The target is a carboxypeptidase regulatory-like domain-containing protein from Cupriavidus.

Target sequence: MQSMLAIAARFNVRLTMVDARRGKPLGGATVVVASQEGRPMLHMTASGPLFYMRLKPGTYRLAVGYQGRDQMRDVVVAREPLELTFRLPVNTLEDDWLLCATPCPRR

Starting antibody Fv: VH: QVQLQESGPGLVEPSGTLSLTCAVSGGSISSGALWTWVRQTPGTGLEWIGEIDSSGSTKYNPSLKSRVTISVDKSKNQFSLKLSSVIAADTAAYYCARTEEKSLSIAYWGQGTLVTVSS VL: DIQMTQSPSSLSASVGDRVSITCRASQNIFFFVNWYQQKPGKAPKLLINAADNRASGVPSRVSGSGSGTDFTLTISSLQSEDFATYYCQQYLDLPWTFGQGTKVEIK

Here is the predicted structure of the unmutated complex.
Amino acid sequence: MQSMLAIAARFNVRLTMVDARRGKPLGGATVVVASQEGRPMLHMTASGPLFYMRLKPGTYRLAVGYQGRDQMRDVVVAREPLELTFRLPVNTLEDDWLLCATPCPRR
Amino acid sequence: QVQLQESGPGLVEPSGTLSLTCAVSGGSISSGALWTWVRQTPGTGLEWIGEIDSSGSTKYNPSLKSRVTISVDKSKNQFSLKLSSVIAADTAAYYCARTEEKSLSIAYWGQGTLVTVSS
Amino acid sequence: DIQMTQSPSSLSASVGDRVSITCRASQNIFFFVNWYQQKPGKAPKLLINAADNRASGVPSRVSGSGSGTDFTLTISSLQSEDFATYYCQQYLDLPWTFGQGTKVEIK
Repeated sequence: MQSMLAIAARFNVRLTMVDARRGKPLGGATVVVASQEGRPMLHMTASGPLFYMRLKPGTYRLAVGYQGRDQMRDVVVAREPLELTFRLPVNTLEDDWLLCATPCPRR
Repeated sequence: QVQLQESGPGLVEPSGTLSLTCAVSGGSISSGALWTWVRQTPGTGLEWIGEIDSSGSTKYNPSLKSRVTISVDKSKNQFSLKLSSVIAADTAAYYCARTEEKSLSIAYWGQGTLVTVSS
Repeated sequence: DIQMTQSPSSLSASVGDRVSITCRASQNIFFFVNWYQQKPGKAPKLLINAADNRASGVPSRVSGSGSGTDFTLTISSLQSEDFATYYCQQYLDLPWTFGQGTKVEIK
């Protein structure tokens, strides 16, 4: 806990990924950053619910992908640290297969 | 403001080399851009051939990589395309273009030139 | 390679109609899609960058939307100069690839 707070101070953009229903921390989300002009700058998978990065001041488009769905935000990075929470829909096994008498179609 | 114009032979014999030049005006070829070739046929539609950056680094479509060369002549403000060992399927309209490094969008296009590979 | 599939292949419309053209990517490309317009005998012209950013000089009746795998180009009130073929193009991963095109014709 304390070492994460010290690491957080080094980064000016701090993302948290949680389950949309219950707010439970989620790992495995993909994080994408693009410049204001649309050029890809970063495309990585977060192993845990926290993703910290350092960006120069400016306007960016952020995307967080999880289980085939993306959430996107246009953000302004300025002097103050930017903290964002992404509430991600989670697909469970019961949504896809418990209703099938035979193998379900994919997706 | 930037304008591009293709030039070169419109007819190439099978197994020969397709050779095109793109003249750039209204801007410098040394600027931070990706100098791009795209071709178009009714059968394959639009196909990205490749690009060259200001450092001379190239990237090519894997489908053409063994036959394609893109180069820059900074003194003439031009870049070029060579496609070797051509076949009938290489008959297409060829466009030179400028892709913006900041956005990776192909913002400026030449008029296009038809190159026919005669059989 | 990322395949881009457009629908419909062609459509007929009248001046004043609202038209929509869709483009589907074979994998998640987030918002890394461009749209181009091409008139007979002319080079393509950039309309939209990064799914929804209108290029300079493009009228506000032309808009883009979508993320992930499904993208839409919409012309809210078709004008005579809008009869053309439209192409989507992905720029997430090399080689850059185009959809097969959608021809918008006068009814």

All structures and outcomes here are computed predictions, and none has been tested by experiment.

Q: The first mutant combines H:L104W, L:F30Y and L:F32L (H: and L: mark the antibody's heavy and light chains, each numbered sequentially; target residues have no prefix). Originally H:L104 touches R39, L:F30 lies against T30, V32, H43 and D70, and L:F32 covers V32, A34 and P40. In the model, do these swaps tighten or loosen the complex?

A: They tighten it, and this mutant becomes the reference, the design that later swaps build on and are compared with. H:W104 reaches both R39 and P40, L:Y30 hydrogen-bonds to T30 and adds A63, and L:L32 keeps only P40. Broader aromatic contact may help, but no single swap can be credited.

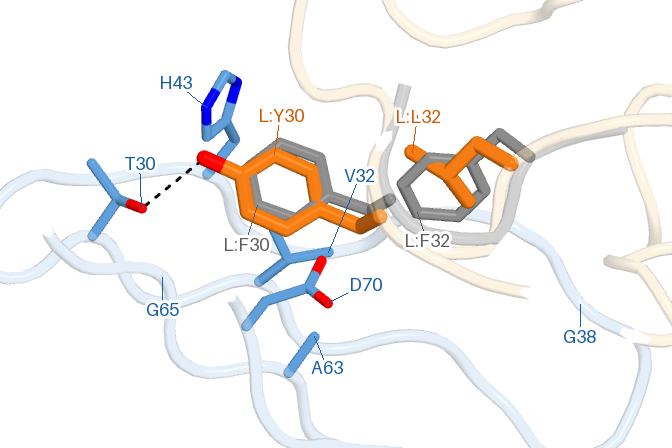
L:F30Y and L:F32L are shown with old side chains in gray, new ones in orange, and target residues including T30, V32 and H43 in blue. Only one of the repeated predictions is pictured each time, with dashes for its possible hydrogen bonds; the description keeps to bonds found in a majority of the models.

Q: L:Y91, in CDR-L3, hydrogen-bonds to the G38 backbone and rests on P40. What does L:Y91W do to predicted affinity?

A: It lowers it sharply, leaving no reliable binding pose. Tryptophan is bulkier and lacks the hydroxyl, so it probably fits this target loop poorly.

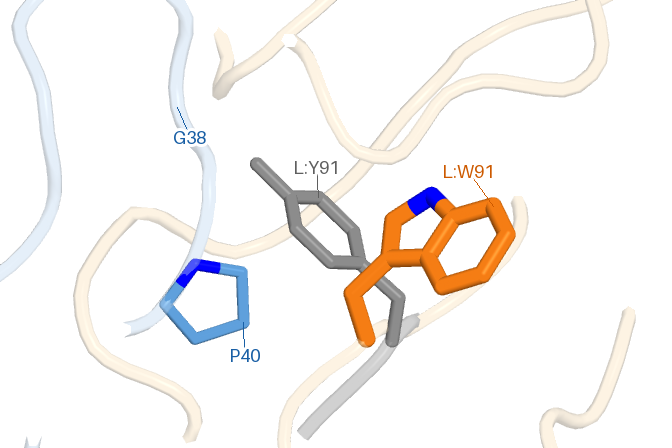
L:Y91W is shown beside G38 and P40.

Q: L:Y30 bonds to T30 and touches V32, H43, A63 and D70, L:L32 meets P40, and framework residue L:N49 grazes E37 and G38. Do L:Y30N, L:L32I and L:N49Y compromise predicted binding?

A: Yes, severely. The model cannot place the antibody with confidence. Losing the ring of L:Y30 is one plausible cause.

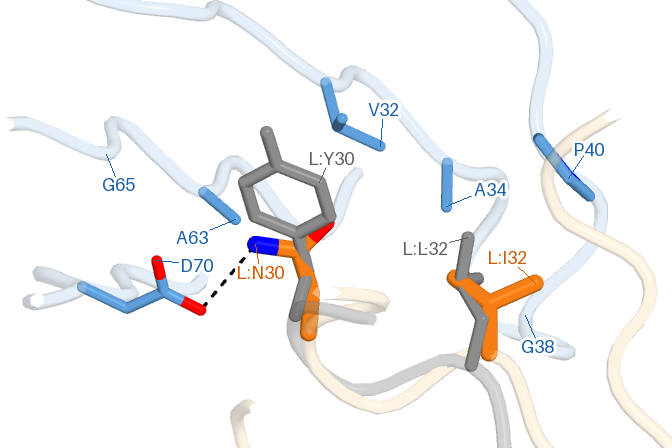
L:Y30N and L:L32I appear with V32, P40, A63 and D70.

Q: L:N28 skims G65 and D70, L:Y30 covers the patch around V32, and L:Y91 holds G38 and P40. Do L:N28S, L:Y30D and L:Y91L tighten or loosen the modelled complex?

A: They loosen it greatly, and no dependable pose emerges. Removing both tyrosines probably costs packing and hydrogen bonds together.

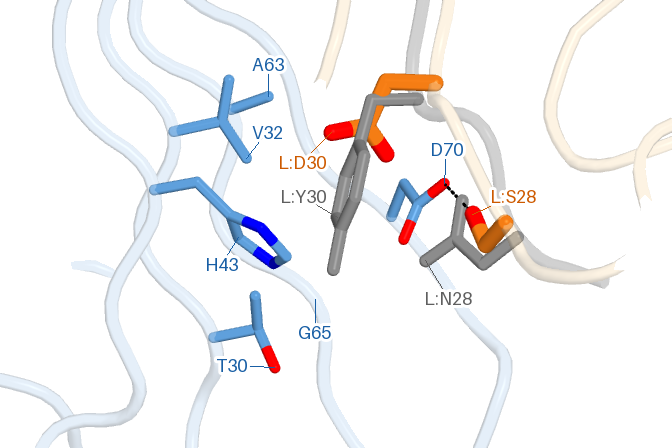
L:Y30D and L:N28S are drawn near T30, V32, G65 and D70.

Q: L:F31 lies across V32, A34, R61, A63 and M72, L:L32 touches P40, and the L:A50 backbone bonds to R61. What do L:F31Y, L:L32I and L:A50G do to computed affinity?

A: They lower it steeply. Each swap looks modest, yet the antibody finds no convincing position, so there are no contacts to explain the loss.

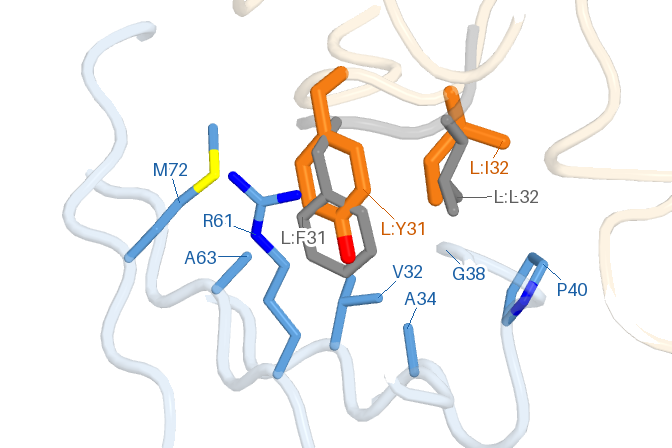
L:F31Y and L:L32I are shown with A34, P40, R61 and M72.

Q: H:E101 makes a salt bridge and a backbone hydrogen bond to R39, L:L92 touches H43, and L:D93 has no lasting contact. Do H:E101D, L:L92D and L:D93E compromise predicted binding?

A: No, it stays about the same, and the reference is kept. H:D101 retains both links to R39, suggesting that either acid serves. L:D92 hydrogen-bonds to H43, L:E93 stays free, and the bond from L:Y30 to T30 becomes a simple contact.

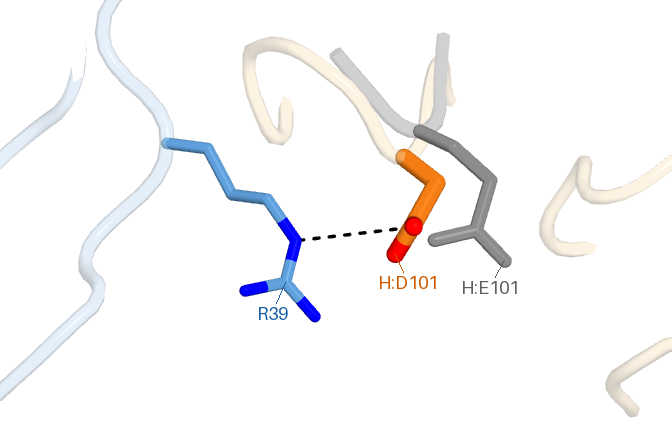
H:E101D is shown beside R39.

Q: L:A50, in CDR-L2, engages R61 only through a backbone hydrogen bond. In the model, does L:A50L tighten or loosen the complex?

A: It tightens it, giving a new reference. Leucine keeps the bond and nestles against G38 and R61, probably filling space that alanine leaves empty. L:F31 also gains L62, and L:N53 bonds to the Q36 backbone. Meanwhile H:K102 and H:S103 let go of E37, and L:Y30 loses its bond to T30.

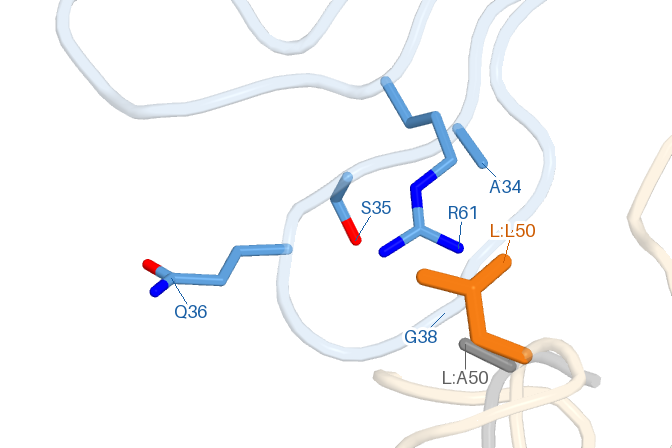
L:A50L appears with A34, Q36, G38 and R61.

Q: L:F31 now contacts V32, A34, R61, L62, A63 and M72 on the target's strands. What does L:F31Y alone do to predicted affinity?

A: It lowers it greatly, even though tyrosine hydrogen-bonds to the backbones of V32, A34 and R61. Packing against V32 and L62 is lost. Burying a hydroxyl in this largely nonpolar site probably costs more than the bonds repay.

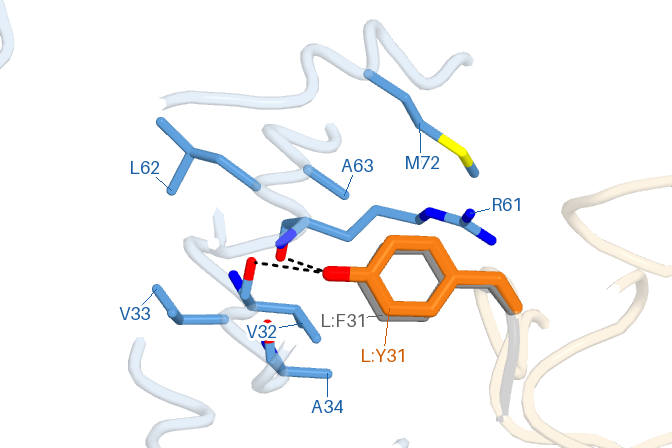
L:F31Y is drawn among V32, A34, R61, L62 and M72.

Q: H:K59 has no stable contact, L:F31 occupies its site on the strands, and L:N53 bonds to the Q36 backbone. Do H:K59R, L:F31Y and L:N53E compromise modelled binding?

A: Yes, badly. H:R59 stays unengaged, L:E53 forms a salt bridge with R61, and L:Y31 repeats its backbone bonds. The tyrosine is damaging enough alone, and the new charge pair does not rescue it.

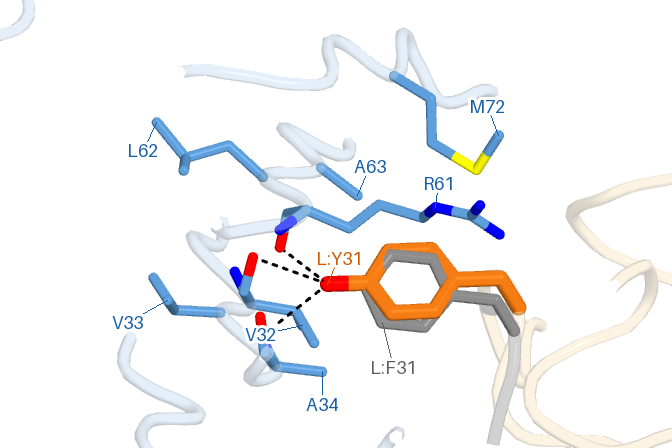
L:F31Y is shown with V32, A34, R61 and A63.

Q: H:T99 makes no regular contact, L:Y30 touches V32, A63 and D70, and L:N53 bonds to Q36. Do H:T99E, L:Y30V and L:N53Q tighten or loosen the computed complex?

A: They loosen it greatly. L:V30 reaches only V32, L:Q53 merely brushes Q36 and R61, H:E99 finds no partner, and L:F31 loses L62. Thinner light-chain contact is a likely cause.

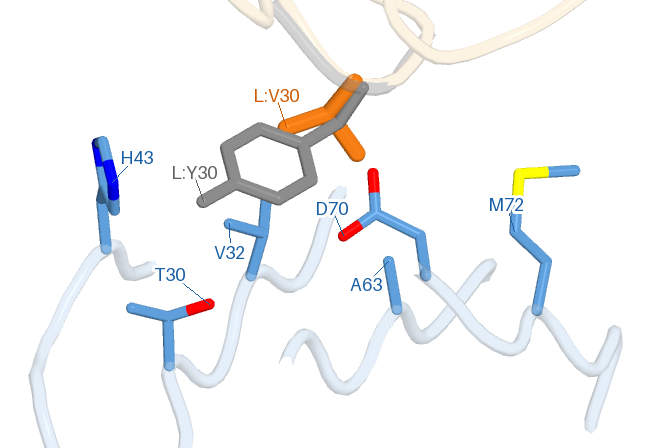
L:Y30V appears near V32, A63 and D70.

Q: L:N28 hydrogen-bonds to D70, L:N49 bonds to the E37 backbone, and L:L50 sits against G38 and R61. What do L:N28G, L:N49Y and L:L50I do to expected affinity?

A: They lower it sharply. L:I50 preserves leucine's contacts, but L:G28 releases D70 and L:Y49 touches E37 without bonding. Although H:S103 regains E37, L:L32 loses P40 and L:N53 its bond to Q36. The missing hydrogen bonds may account for the drop.

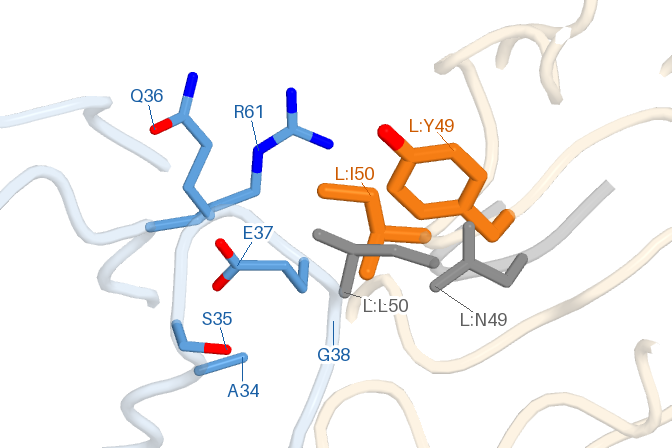
L:L50I and L:N49Y are drawn with Q36, E37, G38 and R61.

Q: L:Y30 spans V32, A63 and D70. Does L:Y30V on its own compromise predicted binding?

A: Yes, though less than it does alongside H:T99E and L:N53Q. Valine again touches only V32, and L:F31 loses L62. The side chain seems too short for this patch, and the milder loss implies that one or both earlier companions add harm.

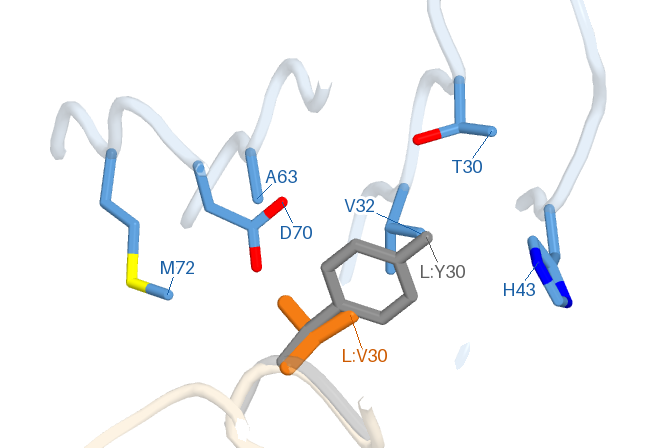
L:Y30V is shown with T30, V32, H43, A63 and D70.

Q: L:L50 leans on G38 and R61, with a backbone bond to the latter. In the model, does L:L50Y tighten or loosen the complex?

A: It loosens it. Tyrosine keeps those contacts, adds Q36 and E37, and bonds to the Q36 backbone, while H:K102 and H:S103 regain E37. However, L:N53 loses its own Q36 bond and L:F31 loses L62. The ring may crowd a space that leucine fills comfortably.

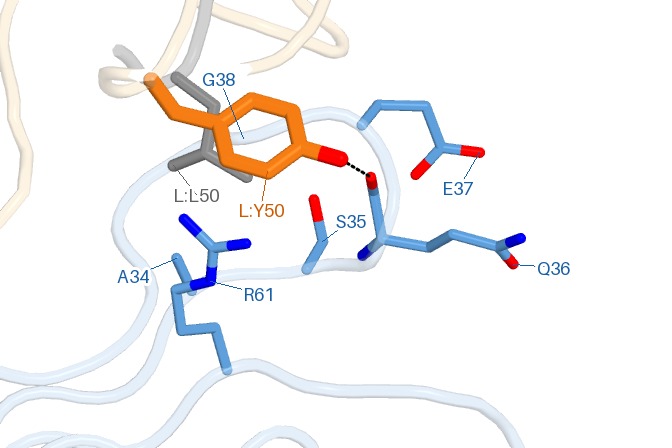
L:L50Y appears beside Q36, E37, G38 and R61.

Q: The ring of L:F31 covers V32, A34, R61, L62, A63 and M72. What does L:F31T do to predicted affinity?

A: It lowers it drastically. Threonine retains only R61 and M72, the antibody shifts, H:W104 loses R39, and L:N28 loses its bond to D70. Together with the tyrosine result, this suggests an anchoring site that needs a side chain both large and nonpolar.

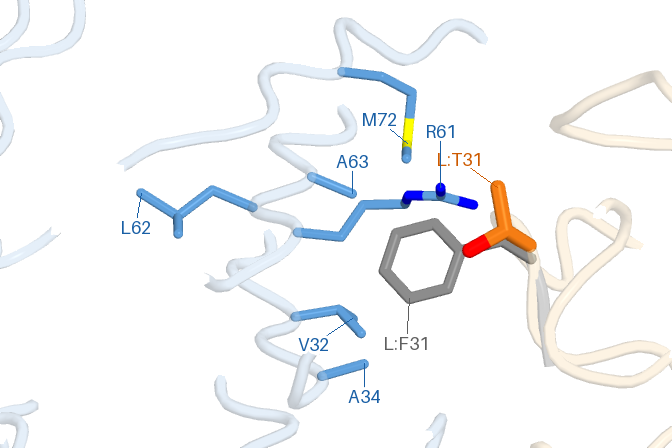
L:F31T is drawn among V32, A34, R61 and M72.

Q: H:E51 has no persistent contact, H:S103 grazes E37, G38 and R39, and L:Y30 meets V32, A63 and D70. Do H:E51D, H:S103N and L:Y30S compromise computed binding?

A: Yes, severely. H:D51 stays unengaged and L:S30 keeps only V32. H:N103 settles against E37 and G38, L:L32 gains V32, and L:S67 bonds to D70, but these additions fall short. The missing ring is again a likely contributor.

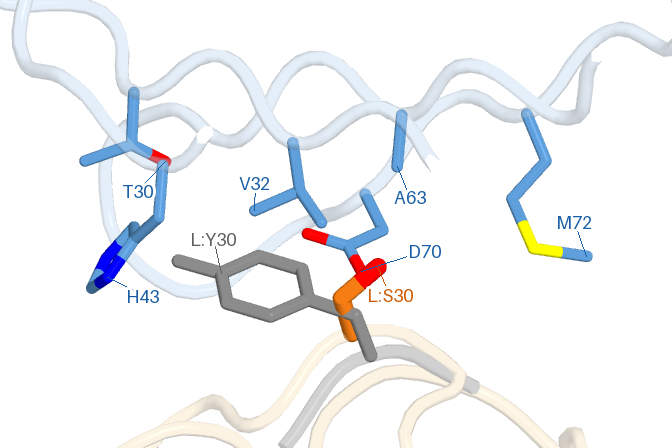
L:Y30S is shown near V32, H43, A63 and D70.

Q: H:G32 has no steady partner, L:L32 touches only P40, and L:N53 bonds to the Q36 backbone. Do H:G32D, L:L32F and L:N53K tighten or loosen the modelled complex?

A: They tighten it, and this mutant becomes the reference. The restored L:F32 covers V32, A34 and P40. H:D32 makes no lasting contact, L:K53 sits near the like-charged R61, and L:Y30 loses A63. Phenylalanine's wider reach is the likeliest benefit, though it is not tested alone.

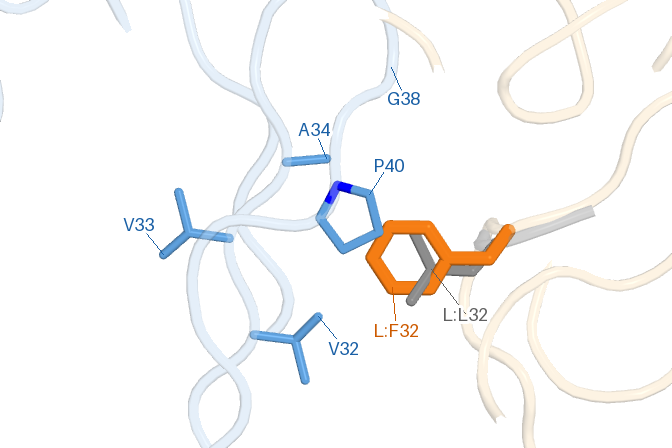
L:L32F appears with V32, A34, G38 and P40.

Q: L:Y30 now touches V32, H43 and D70, L:N49 skims E37 and G38, and L:Y91 holds G38 and P40. What do L:Y30W, L:N49Q and L:Y91Q do to predicted affinity?

A: They lower it greatly. L:W30 contacts T30, V32, G65 and D70, and L:Q49 bonds to the E37 backbone. L:Q91 keeps the G38 bond but gives up P40, while L:F31 loses L62 and L:L50 no longer presses against R61. The lost packing may outweigh the gains.

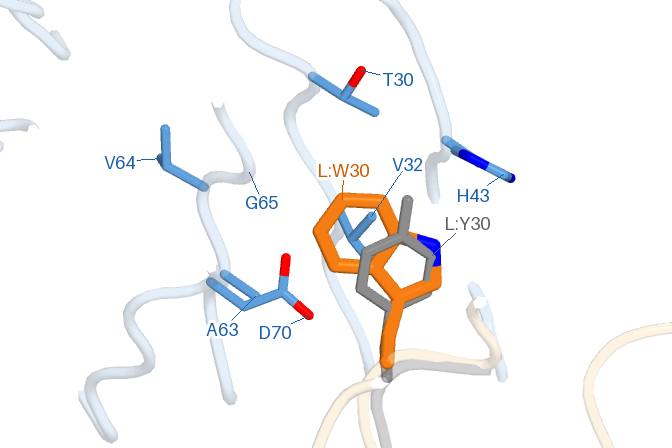
L:Y30W is drawn with T30, V32, G65 and D70.

The best design overall carries H:G32D, H:L104W, L:F30Y, L:A50L and L:N53K. It is predicted to bind far better than the starting antibody, with a confidently modelled interface.

Final sequence: VH: QVQLQESGPGLVEPSGTLSLTCAVSGGSISSDALWTWVRQTPGTGLEWIGEIDSSGSTKYNPSLKSRVTISVDKSKNQFSLKLSSVIAADTAAYYCARTEEKSWSIAYWGQGTLVTVSS VL: DIQMTQSPSSLSASVGDRVSITCRASQNIYFFVNWYQQKPGKAPKLLINLADKRASGVPSRVSGSGSGTDFTLTISSLQSEDFATYYCQQYLDLPWTFGQGTKVEIK

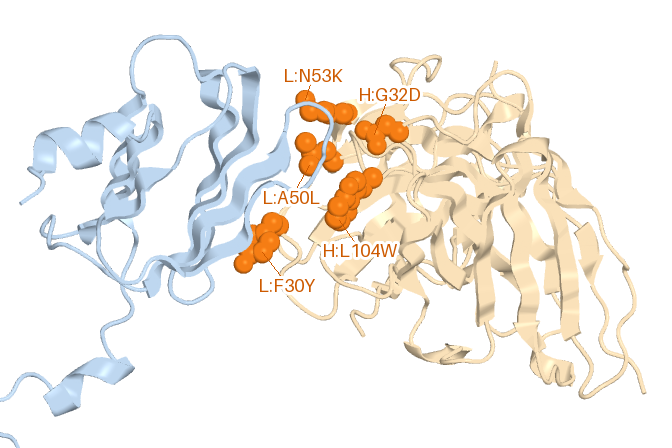
The whole final complex is shown with the target in pale blue, the antibody in pale orange, and side chains that differ from the start as orange spheres.

Q: What does this target want from a binder?

A: The predictions favor an aromatic CDR-L1 laid across the target's strands. Phenylalanine at L:31 is the clearest preference, with tyrosine at L:30 reaching from V32 to D70 and probably phenylalanine at L:32 bridging V32, A34 and P40. Beside G38 and R61, leucine at L:50 does better than either alanine or tyrosine.

The target's G38 to P40 loop is held by L:Y91, H:W104 and an acid at H:101 that pairs with R39. The bond from L:N28 to D70 and the salt bridge from L:D52 to R61 add polar support.

The predictions disfavor a hydroxyl or a small residue at L:31, short side chains at L:30, and the replacements tried for L:Y91. Extra hydrogen bonds or salt bridges do not appear to make up for disturbing that aromatic packing.